# Changing a minibinder against a Pedobacter DUF7674 protein

The target is a DUF7674 domain-containing protein from Pedobacter, or possibly one domain of it: MNNKEFIKILINAFPEIKEDVLDEDNDGLITLQIGYFKRFAQKAIDENNSGKIKKCFKFIDDTIGKVDSRLENAIYLSFLRKLDFDKNPNAKKILSKKMLLAKNDLDRYDTSSGTNDKLNKFLNDL

The starting design is an 87-residue minibinder: MLFFLALYLAVPLYFDEKSEEGQKVVEFFEDILYRAEGDEEKFAEEFKKLSKKQGKSMPSLIKKLENFMKFVMENPDKFEKFLEKFQ

Modelled complex:
Amino acid sequence: MNNKEFIKILINAFPEIKEDVLDEDNDGLITLQIGYFKRFAQKAIDENNSGKIKKCFKFIDDTIGKVDSRLENAIYLSFLRKLDFDKNPNAKKILSKKMLLAKNDLDRYDTSSGTNDKLNKFLNDL
Amino acid sequence: MLFFLALYLAVPLYFDEKSEEGQKVVEFFEDILYRAEGDEEKFAEEFKKLSKKQGKSMPSLIKKLENFMKFVMENPDKFEKFLEKFQ
């Protein structure tokens, strides 16, 4: 499954984000398009909307094994890595076993949420 | 390849991802890395292409990404120390 096929099934499953994902400024920019899905899922997590959370994670579970390796990496790095469970730790348990293990591995490398103050100081301390 | 991974991990630390605007700056840079496939010459080409395409509609975003790359290139010792974390 290539990027165009993935985006087609994404907007069919989540029409709420269709206009943003298909915006001309985002055309052909897979990580910006994934970013709108990430923000949709993040909002569901923050609001503890378990129905939407389950729908988002099931969609990833159903598609992650069918996409090519480059798109798979983009989903891990631009979607799964960036999910923040601080406000709703129980939502992390809704992840499949495979995705939970991957998220835990990504969290060990990820410094983007401000959880790694040493790296933040390094990058800002000129 | 470690250089590109380090950029991927460093760019969200440089920008504020609490806002949607900051998230989009990071996402745009990640797309350049995605298209570059670990090749420095392709990275420069993709950066130039997307800067031309987006430069009129999103000039502040392009400037922010240019500032990030300038920071990386002007601080090689700091970025090298960052890279050592992933060895």

The site on the target is mostly helical. It includes the stretch from D25 to R39, with a short loop at D27, G28 and L29, and a region from R70 to K82 that mixes positive charges with nonpolar side chains. Further along the target are Y109, K118 and the hydrophobic residues L119, F122 and L123. The binder starts out meeting the first two regions mainly through helix 2, while its helices 1, 4 and 5 reach the third.

Every structure and outcome here is computed, and none has been confirmed by experiment. Each step changes the current lead, meaning the best design so far, and is compared with it.

Step 1. Q: Is the Y34L/M58L variant predicted to bind less or more avidly than the starting design? A: More avidly, and it becomes the current lead. On binder helix 2, Y34 hydrogen bonds to target N3 and lies against I30, R70 and A74. The smaller leucine sits against target N73, A74 and L77 instead. In a binder loop, M58 has no lasting contact, whereas L58 reaches target L29. The binder shifts, and its D31 gains hydrogen bonds to target T31. Both leucines find nonpolar partners, which plausibly helps, but neither can be credited alone.

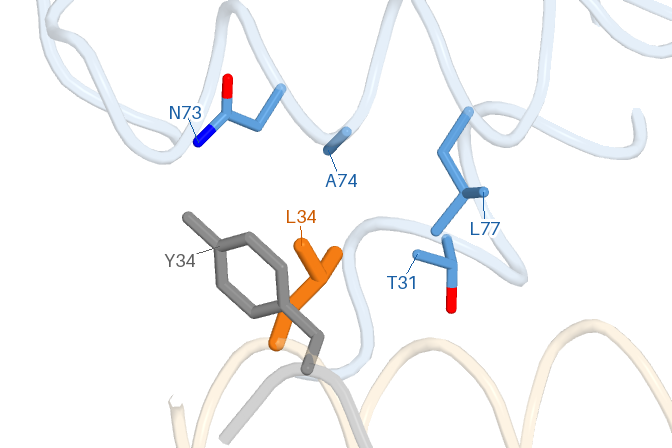
Y34L near target T31, N73, A74 and L77, with the old side chain in gray, the new one in orange and target residues in blue. The close-ups each come from a single predicted structure, whose polar contacts are dashed; the text goes by what most predictions agree on, which may be fewer bonds.

Step 2. Q: Would L34E/E37Q hurt the binder's grip on the target? A: No, predicted binding holds about steady, and the current lead stays. Binder position 34 trades its contacts with target N73, A74 and L77 for a salt bridge and a backbone hydrogen bond to R70. Meanwhile, binder loop residue E37 loses its own salt bridge to that arginine, which the neutral glutamine only grazes. The charge pair effectively moves from one position to another, so gains and losses may cancel.

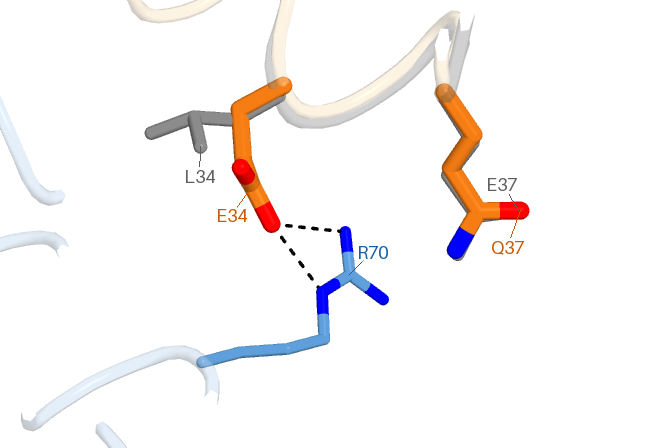
L34E/E37Q, shown with target R70.

Step 3. Q: Is it true, as a colleague thinks, that Q54L binds more poorly than the current lead? A: Yes, the prediction agrees, and the change is dropped. Neither glutamine nor leucine at this helix 3 position keeps a contact with the target. Elsewhere, binder D31 loses hydrogen bonds to target T31 and binder K24 leaves target L32, although binder Y8 regains target L77. These indirect losses may matter, but nothing at position 54 itself explains the result.

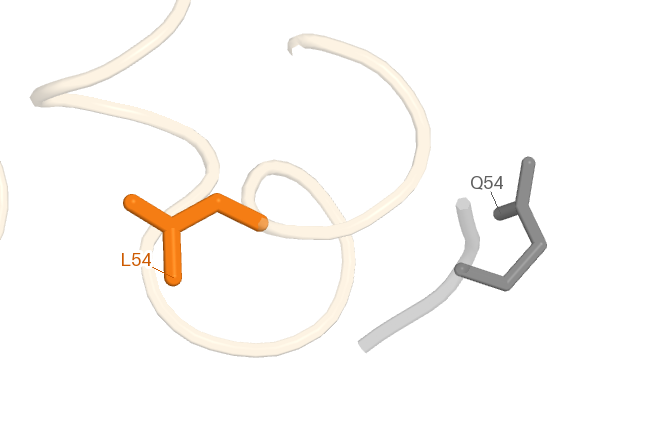
Q54L, with no target residue close enough to draw.

Step 4. Q: Does K56Y outperform the current lead at binding? A: No, it is predicted to underperform and is set aside. K56, on binder helix 3, makes a backbone hydrogen bond to target D25, while the tyrosine finds no regular partner. The binder shifts, and its D31 again loses hydrogen bonds to target T31. A flexible, positive lysine may suit this acidic edge of the target better than a bulky ring does.

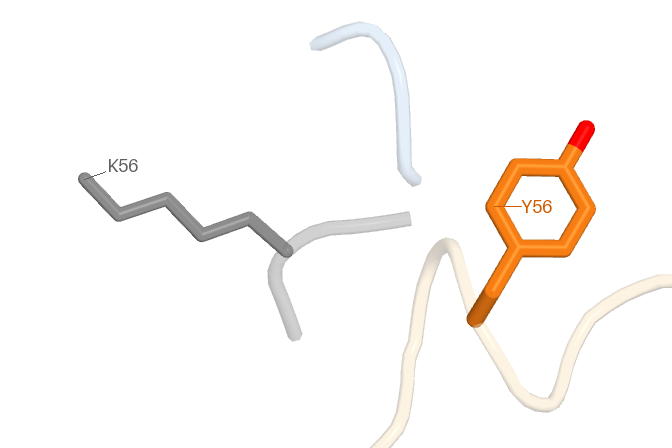
K56Y, with no target residue within drawing range.

Step 5. Q: Does E27D represent an improvement in binding? A: No, it is a predicted regression, so E27 stays. This glutamate on binder helix 2 rests against target T31 and L32, makes a backbone hydrogen bond to T31 and forms a salt bridge with R39. Aspartate keeps all of these and adds a salt bridge to target K82, so the contacts do not explain the decline. Being one carbon shorter, it may reach the same partners with poorer geometry.

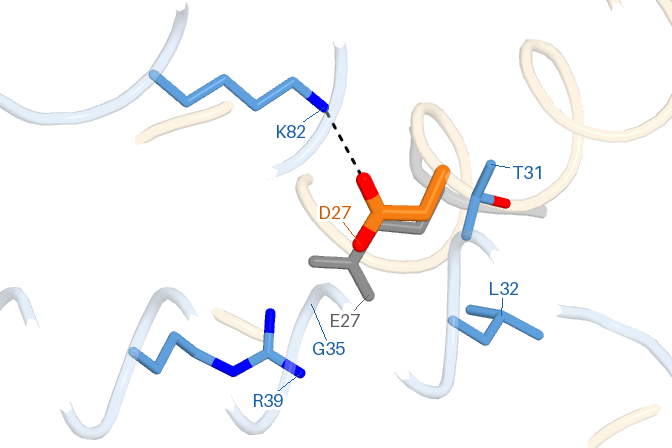
E27D among target T31, L32, G35, R39 and K82.

Step 6. Q: Is E20D an upgrade? A: No, it is a large predicted downgrade and is discarded. E20, on binder helix 2, lies against target R39. With aspartate there, the binder cannot be placed reliably on the target, leaving no new contacts to interpret. Since the charge is unchanged, the reach of the side chain may be what counts, or perhaps aspartate's weaker tendency to form a helix.

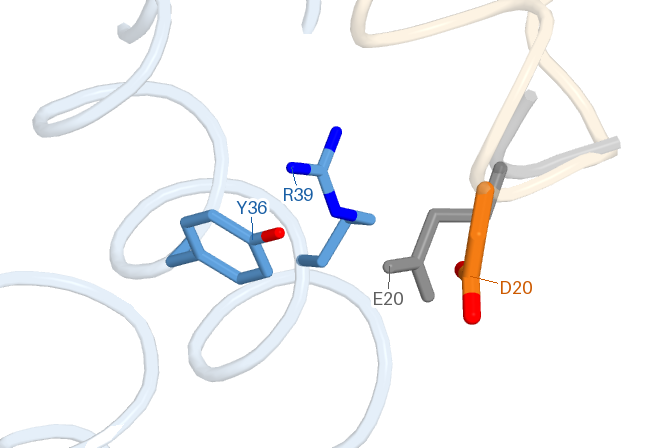
E20D beside target Y36 and R39.

Step 7. Q: Should we expect E27A to bind less or more avidly than the current lead? A: Far less avidly in the prediction, so it is not kept. Alanine removes the carboxylate that pairs with target R39, along with most of the side chain that meets T31 and L32. No dependable bound arrangement emerges. Alanine is comfortable in helices, which points to lost interactions as a likelier cause than a damaged helix.

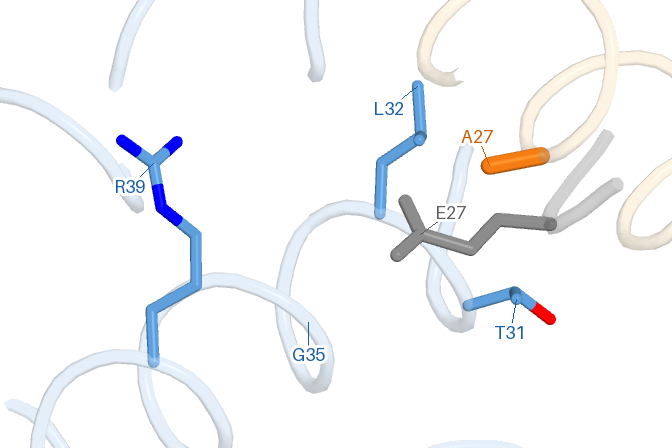
E27A with target T31, L32, G35 and R39.

Step 8. Q: Would E27Q loosen the binder's hold on the target? A: Yes, it is predicted to weaken binding greatly, and the current lead stands. Glutamine has nearly the size and shape of glutamate and can still hydrogen bond, but it cannot form a salt bridge with target R39. Even this modest change leaves the binder's placement uncertain. The natural inference is that binder position 27 needs the negative charge itself.

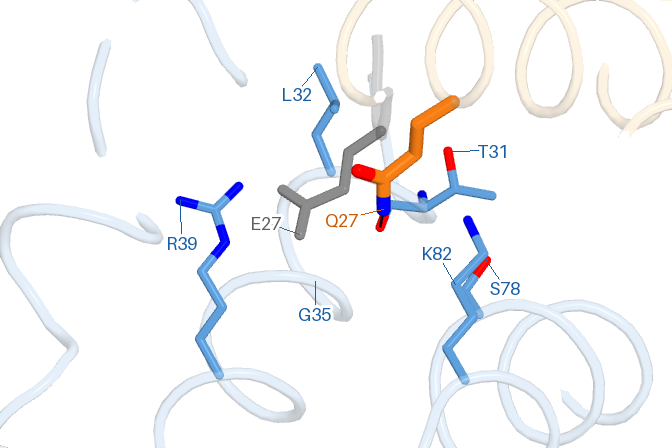
E27Q among target T31, L32, G35, R39, S78 and K82.

Step 9. Q: A colleague suspects that K24Y binds more poorly than the current lead. Is that so? A: Yes, predicted binding is far poorer, and K24 stays. This lysine on binder helix 2 touches target L32 and hydrogen bonds to Y36. The tyrosine variant yields no trustworthy complex. A rigid ring may not fit where a slender chain with a charged tip does, though there are no new contacts to confirm that.

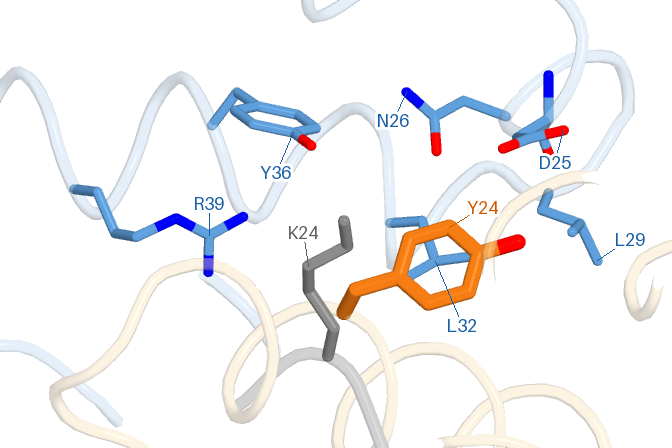
K24Y with target D25, N26, L29, L32, Y36 and R39.

Step 10. Q: Does E27K outperform the current lead? A: No, its computed binding falls far short, and it is dropped. The change reverses the charge at binder position 27, replacing the partner of target R39 with a side chain likely to repel both R39 and nearby K82. The binder has no convincing position on the target. That fits the apparent need for an acid here.

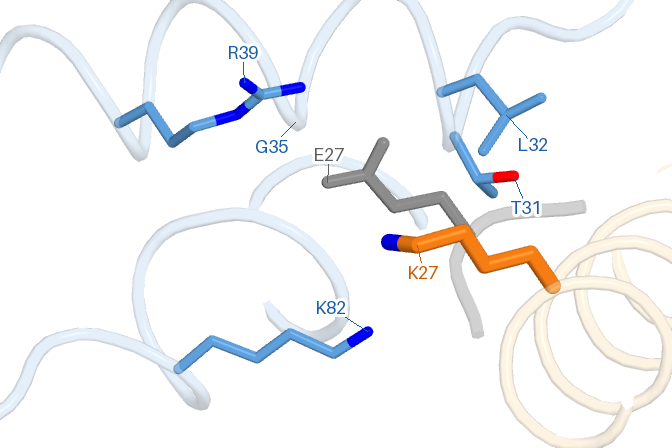
E27K near target T31, L32, G35, R39 and K82.

Step 11. Q: Does R35A improve binding to the target? A: No, modelled binding is about the same, so R35 remains. Alanine gives up the hydrogen bond from this helix 2 arginine to the backbone of target G28. Nearby contacts also rearrange: binder L34 leaves target A74 and L77, while binder F28 meets target L32 and binder E30 pairs with target R81. Either the arginine's bond contributes little or the new contacts make up for it.

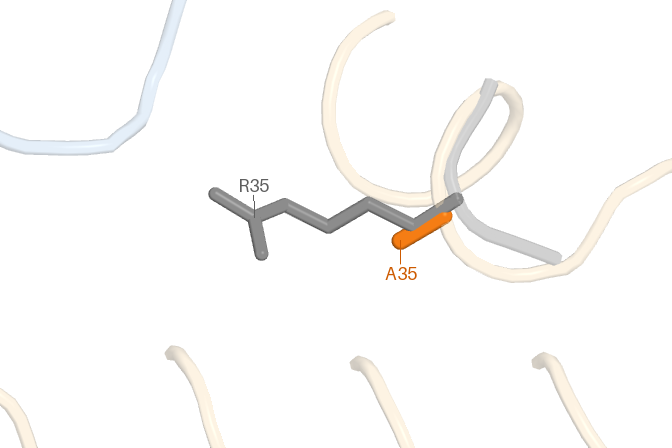
R35A, with no target residue near enough to show.

Step 12. Q: Is Q54Y an upgrade? A: Yes, it is a predicted upgrade and becomes the current lead. Where glutamine has no lasting contact, tyrosine reaches from binder helix 3 to the target loop, lying against D27 and L29 and hydrogen bonding to the D27 backbone. The binder shifts, and its K24 loses touch with target L32. Leucine at position 54 fares worse in step 3, so hydrophobicity alone seems insufficient. Tyrosine's longer reach, broad ring and hydroxyl probably suit this loop together.

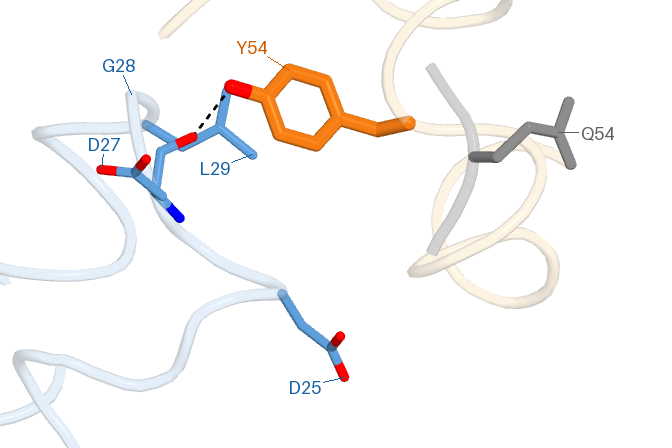
Q54Y beside target D25, D27, G28 and L29.

Step 13. Q: Does F3Y/E27Q bind less or more avidly than the current lead? A: Far less avidly, according to the prediction, and neither change is kept. F3, on binder helix 1, touches target F122, and tyrosine adds a hydroxyl to that aromatic contact. E27Q again removes the charge facing target R39, and the complex cannot be modelled with confidence. E27Q alone is very damaging in step 8 and could account for this result, leaving the effect of F3Y unknown.

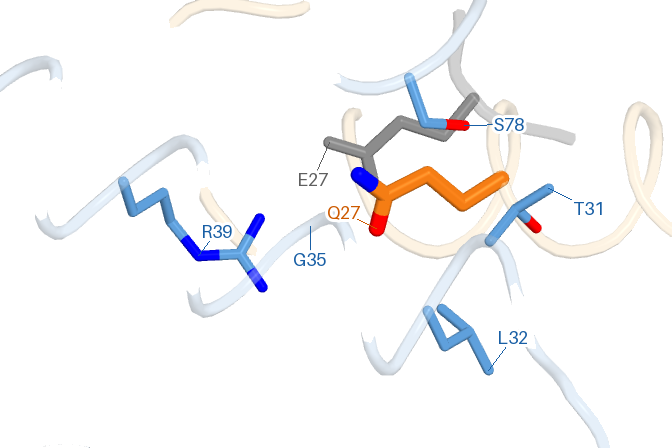
The E27Q change with target T31, L32, G35, R39 and S78.

Step 14. Q: Would M73E hurt the binder's grip? A: No, binding is expected to hold roughly steady, and the current lead is unchanged. Neither methionine nor glutamate at this helix 4 position keeps in contact with the target. The binder shifts, bringing its Y14 and F68 against target L123 and its F71 against target L126. These added hydrophobic contacts bring no clear benefit, a reminder that touching more residues need not improve a design.

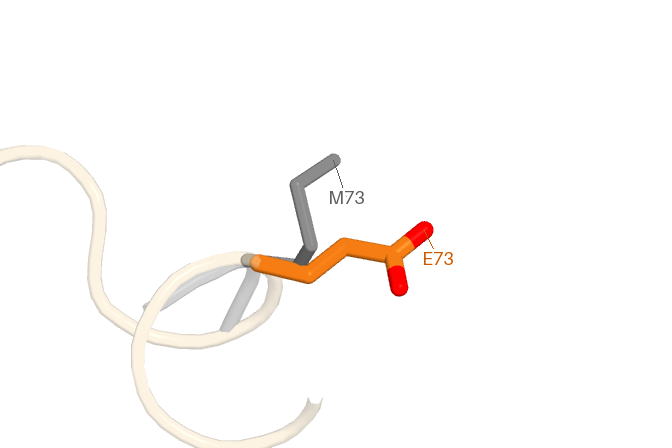
M73E, with no target residue close enough to draw.

Step 15. Q: Is a colleague justified in thinking that E27L binds more poorly than the current lead? A: Yes, predicted binding is much poorer, and the change is rejected. Leucine preserves the backbone hydrogen bond to target T31, still lies against T31 and L32, and also touches S78. But the salt bridge to target R39 disappears, the binder shifts, and its E20 and Q23 lose their contacts with that arginine too. Nonpolar contact apparently cannot replace a charge pair that may also hold its neighbors in position.

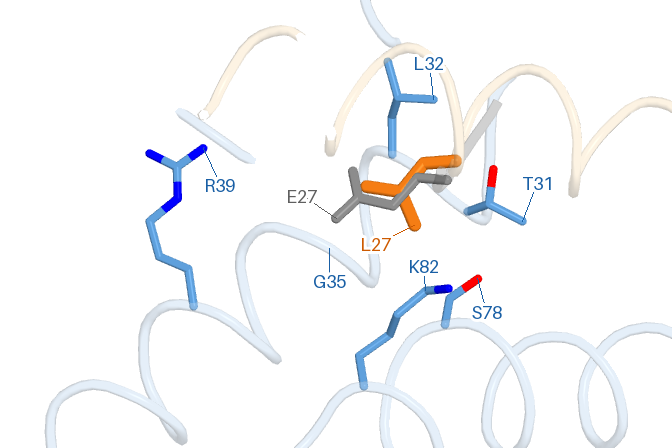
E27L among target T31, L32, G35, R39, S78 and K82.

Step 16. Q: Does E80L outperform the current lead at binding? A: No, they are predicted to perform alike, so E80 stays. The glutamate on binder helix 5 has no regular target partner in the current lead, whereas leucine reaches target L123. Two leucines are a reasonable chemical match, but this contact may be too peripheral to make a difference.

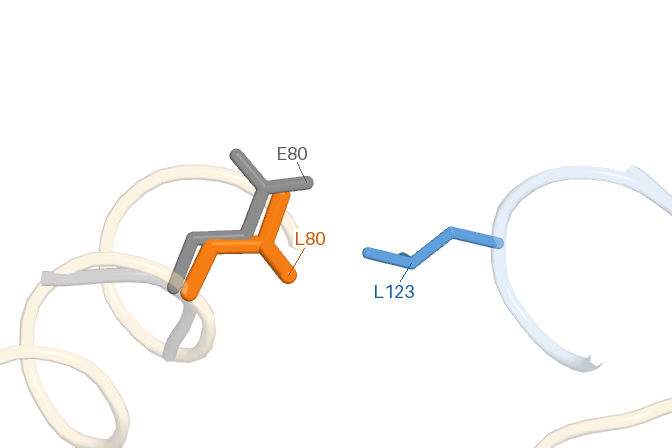
E80L beside target L123.

Step 17. Q: Does L5E represent an improvement in binding? A: Yes, it is a computed improvement and becomes the current lead. L5, on binder helix 1, makes no persistent contact with the target. Glutamate there forms a salt bridge with target K118, with no contacts gained or lost elsewhere. The benefit plausibly comes from putting a negative charge within reach of the lysine.

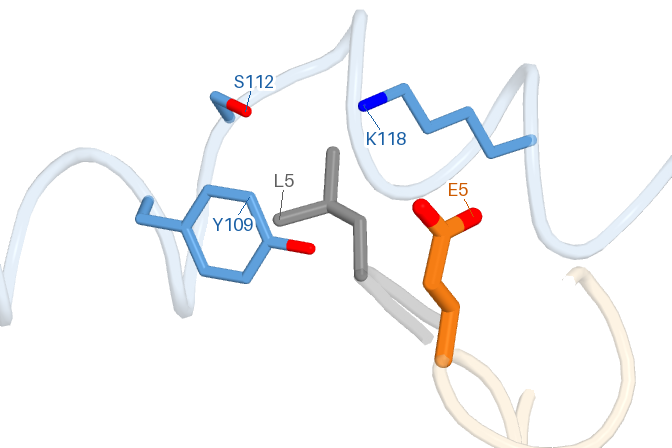
L5E with target Y109, S112 and K118.

Step 18. Q: Is E17S an upgrade? A: Yes, the prediction makes it an upgrade, and it is carried forward. Position 17 lies in a binder loop, where neither glutamate nor serine holds a contact with the target, so the contacts do not explain the gain. A small, neutral residue might help the loop settle just ahead of helix 2, but that is conjecture.

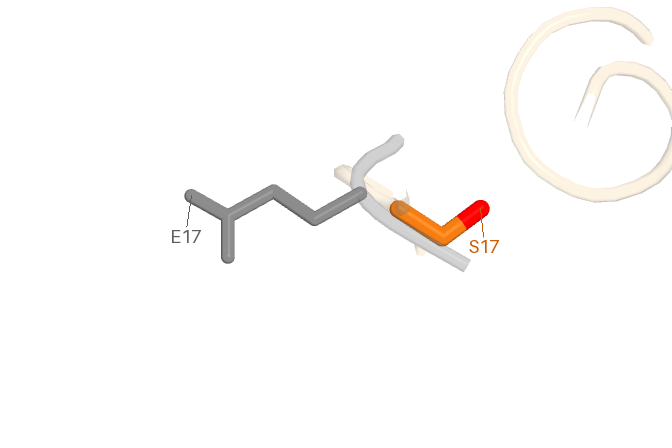
E17S, with no target residue within drawing range.

The best design overall carries L5E/E17S/Y34L/Q54Y/M58L: MLFFEALYLAVPLYFDSKSEEGQKVVEFFEDILLRAEGDEEKFAEEFKKLSKKYGKSLPSLIKKLENFMKFVMENPDKFEKFLEKFQ

Its predicted binding is far better than that of the starting design, and its interface is modelled with confidence. In this complex, binder E5 hydrogen bonds to target Y109 instead of pairing with K118, so its exact partner is uncertain.

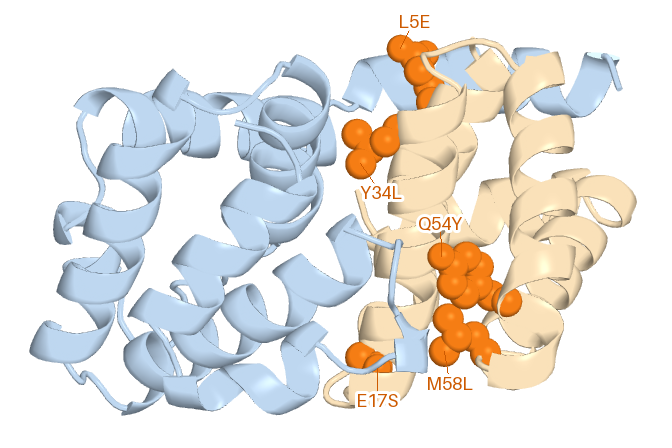
The whole final complex, with the target in pale blue, the binder in pale orange and side chains that differ from the start as orange spheres.

What does this target want from a binder? The predictions favor an interface built on binder helix 2, above all a glutamate at position 27 facing target R39. Both charge and length appear to matter, since aspartate is worse and alanine, glutamine, lysine and leucine are far worse. They also favor keeping binder E20 against that same arginine and binder K24 hydrogen bonded to target Y36. Binder E30 pairs with target K82 and binder D31 hydrogen bonds to target T31, although neither position is tested directly.

Around that center, the predictions favor tyrosine at binder position 54 against the target's D27 to L29 loop, lysine at 56, and leucines at 34 and 58, which are supported only as a pair. Glutamate at binder position 5, near target Y109 and K118, and serine at 17 complete the set. They argue against shortening the acids at binder positions 20 and 27, removing the charge at 27, replacing K24 or K56 with tyrosine, or putting leucine at 54. Extra hydrophobic contact around target L123 brings no clear predicted gain.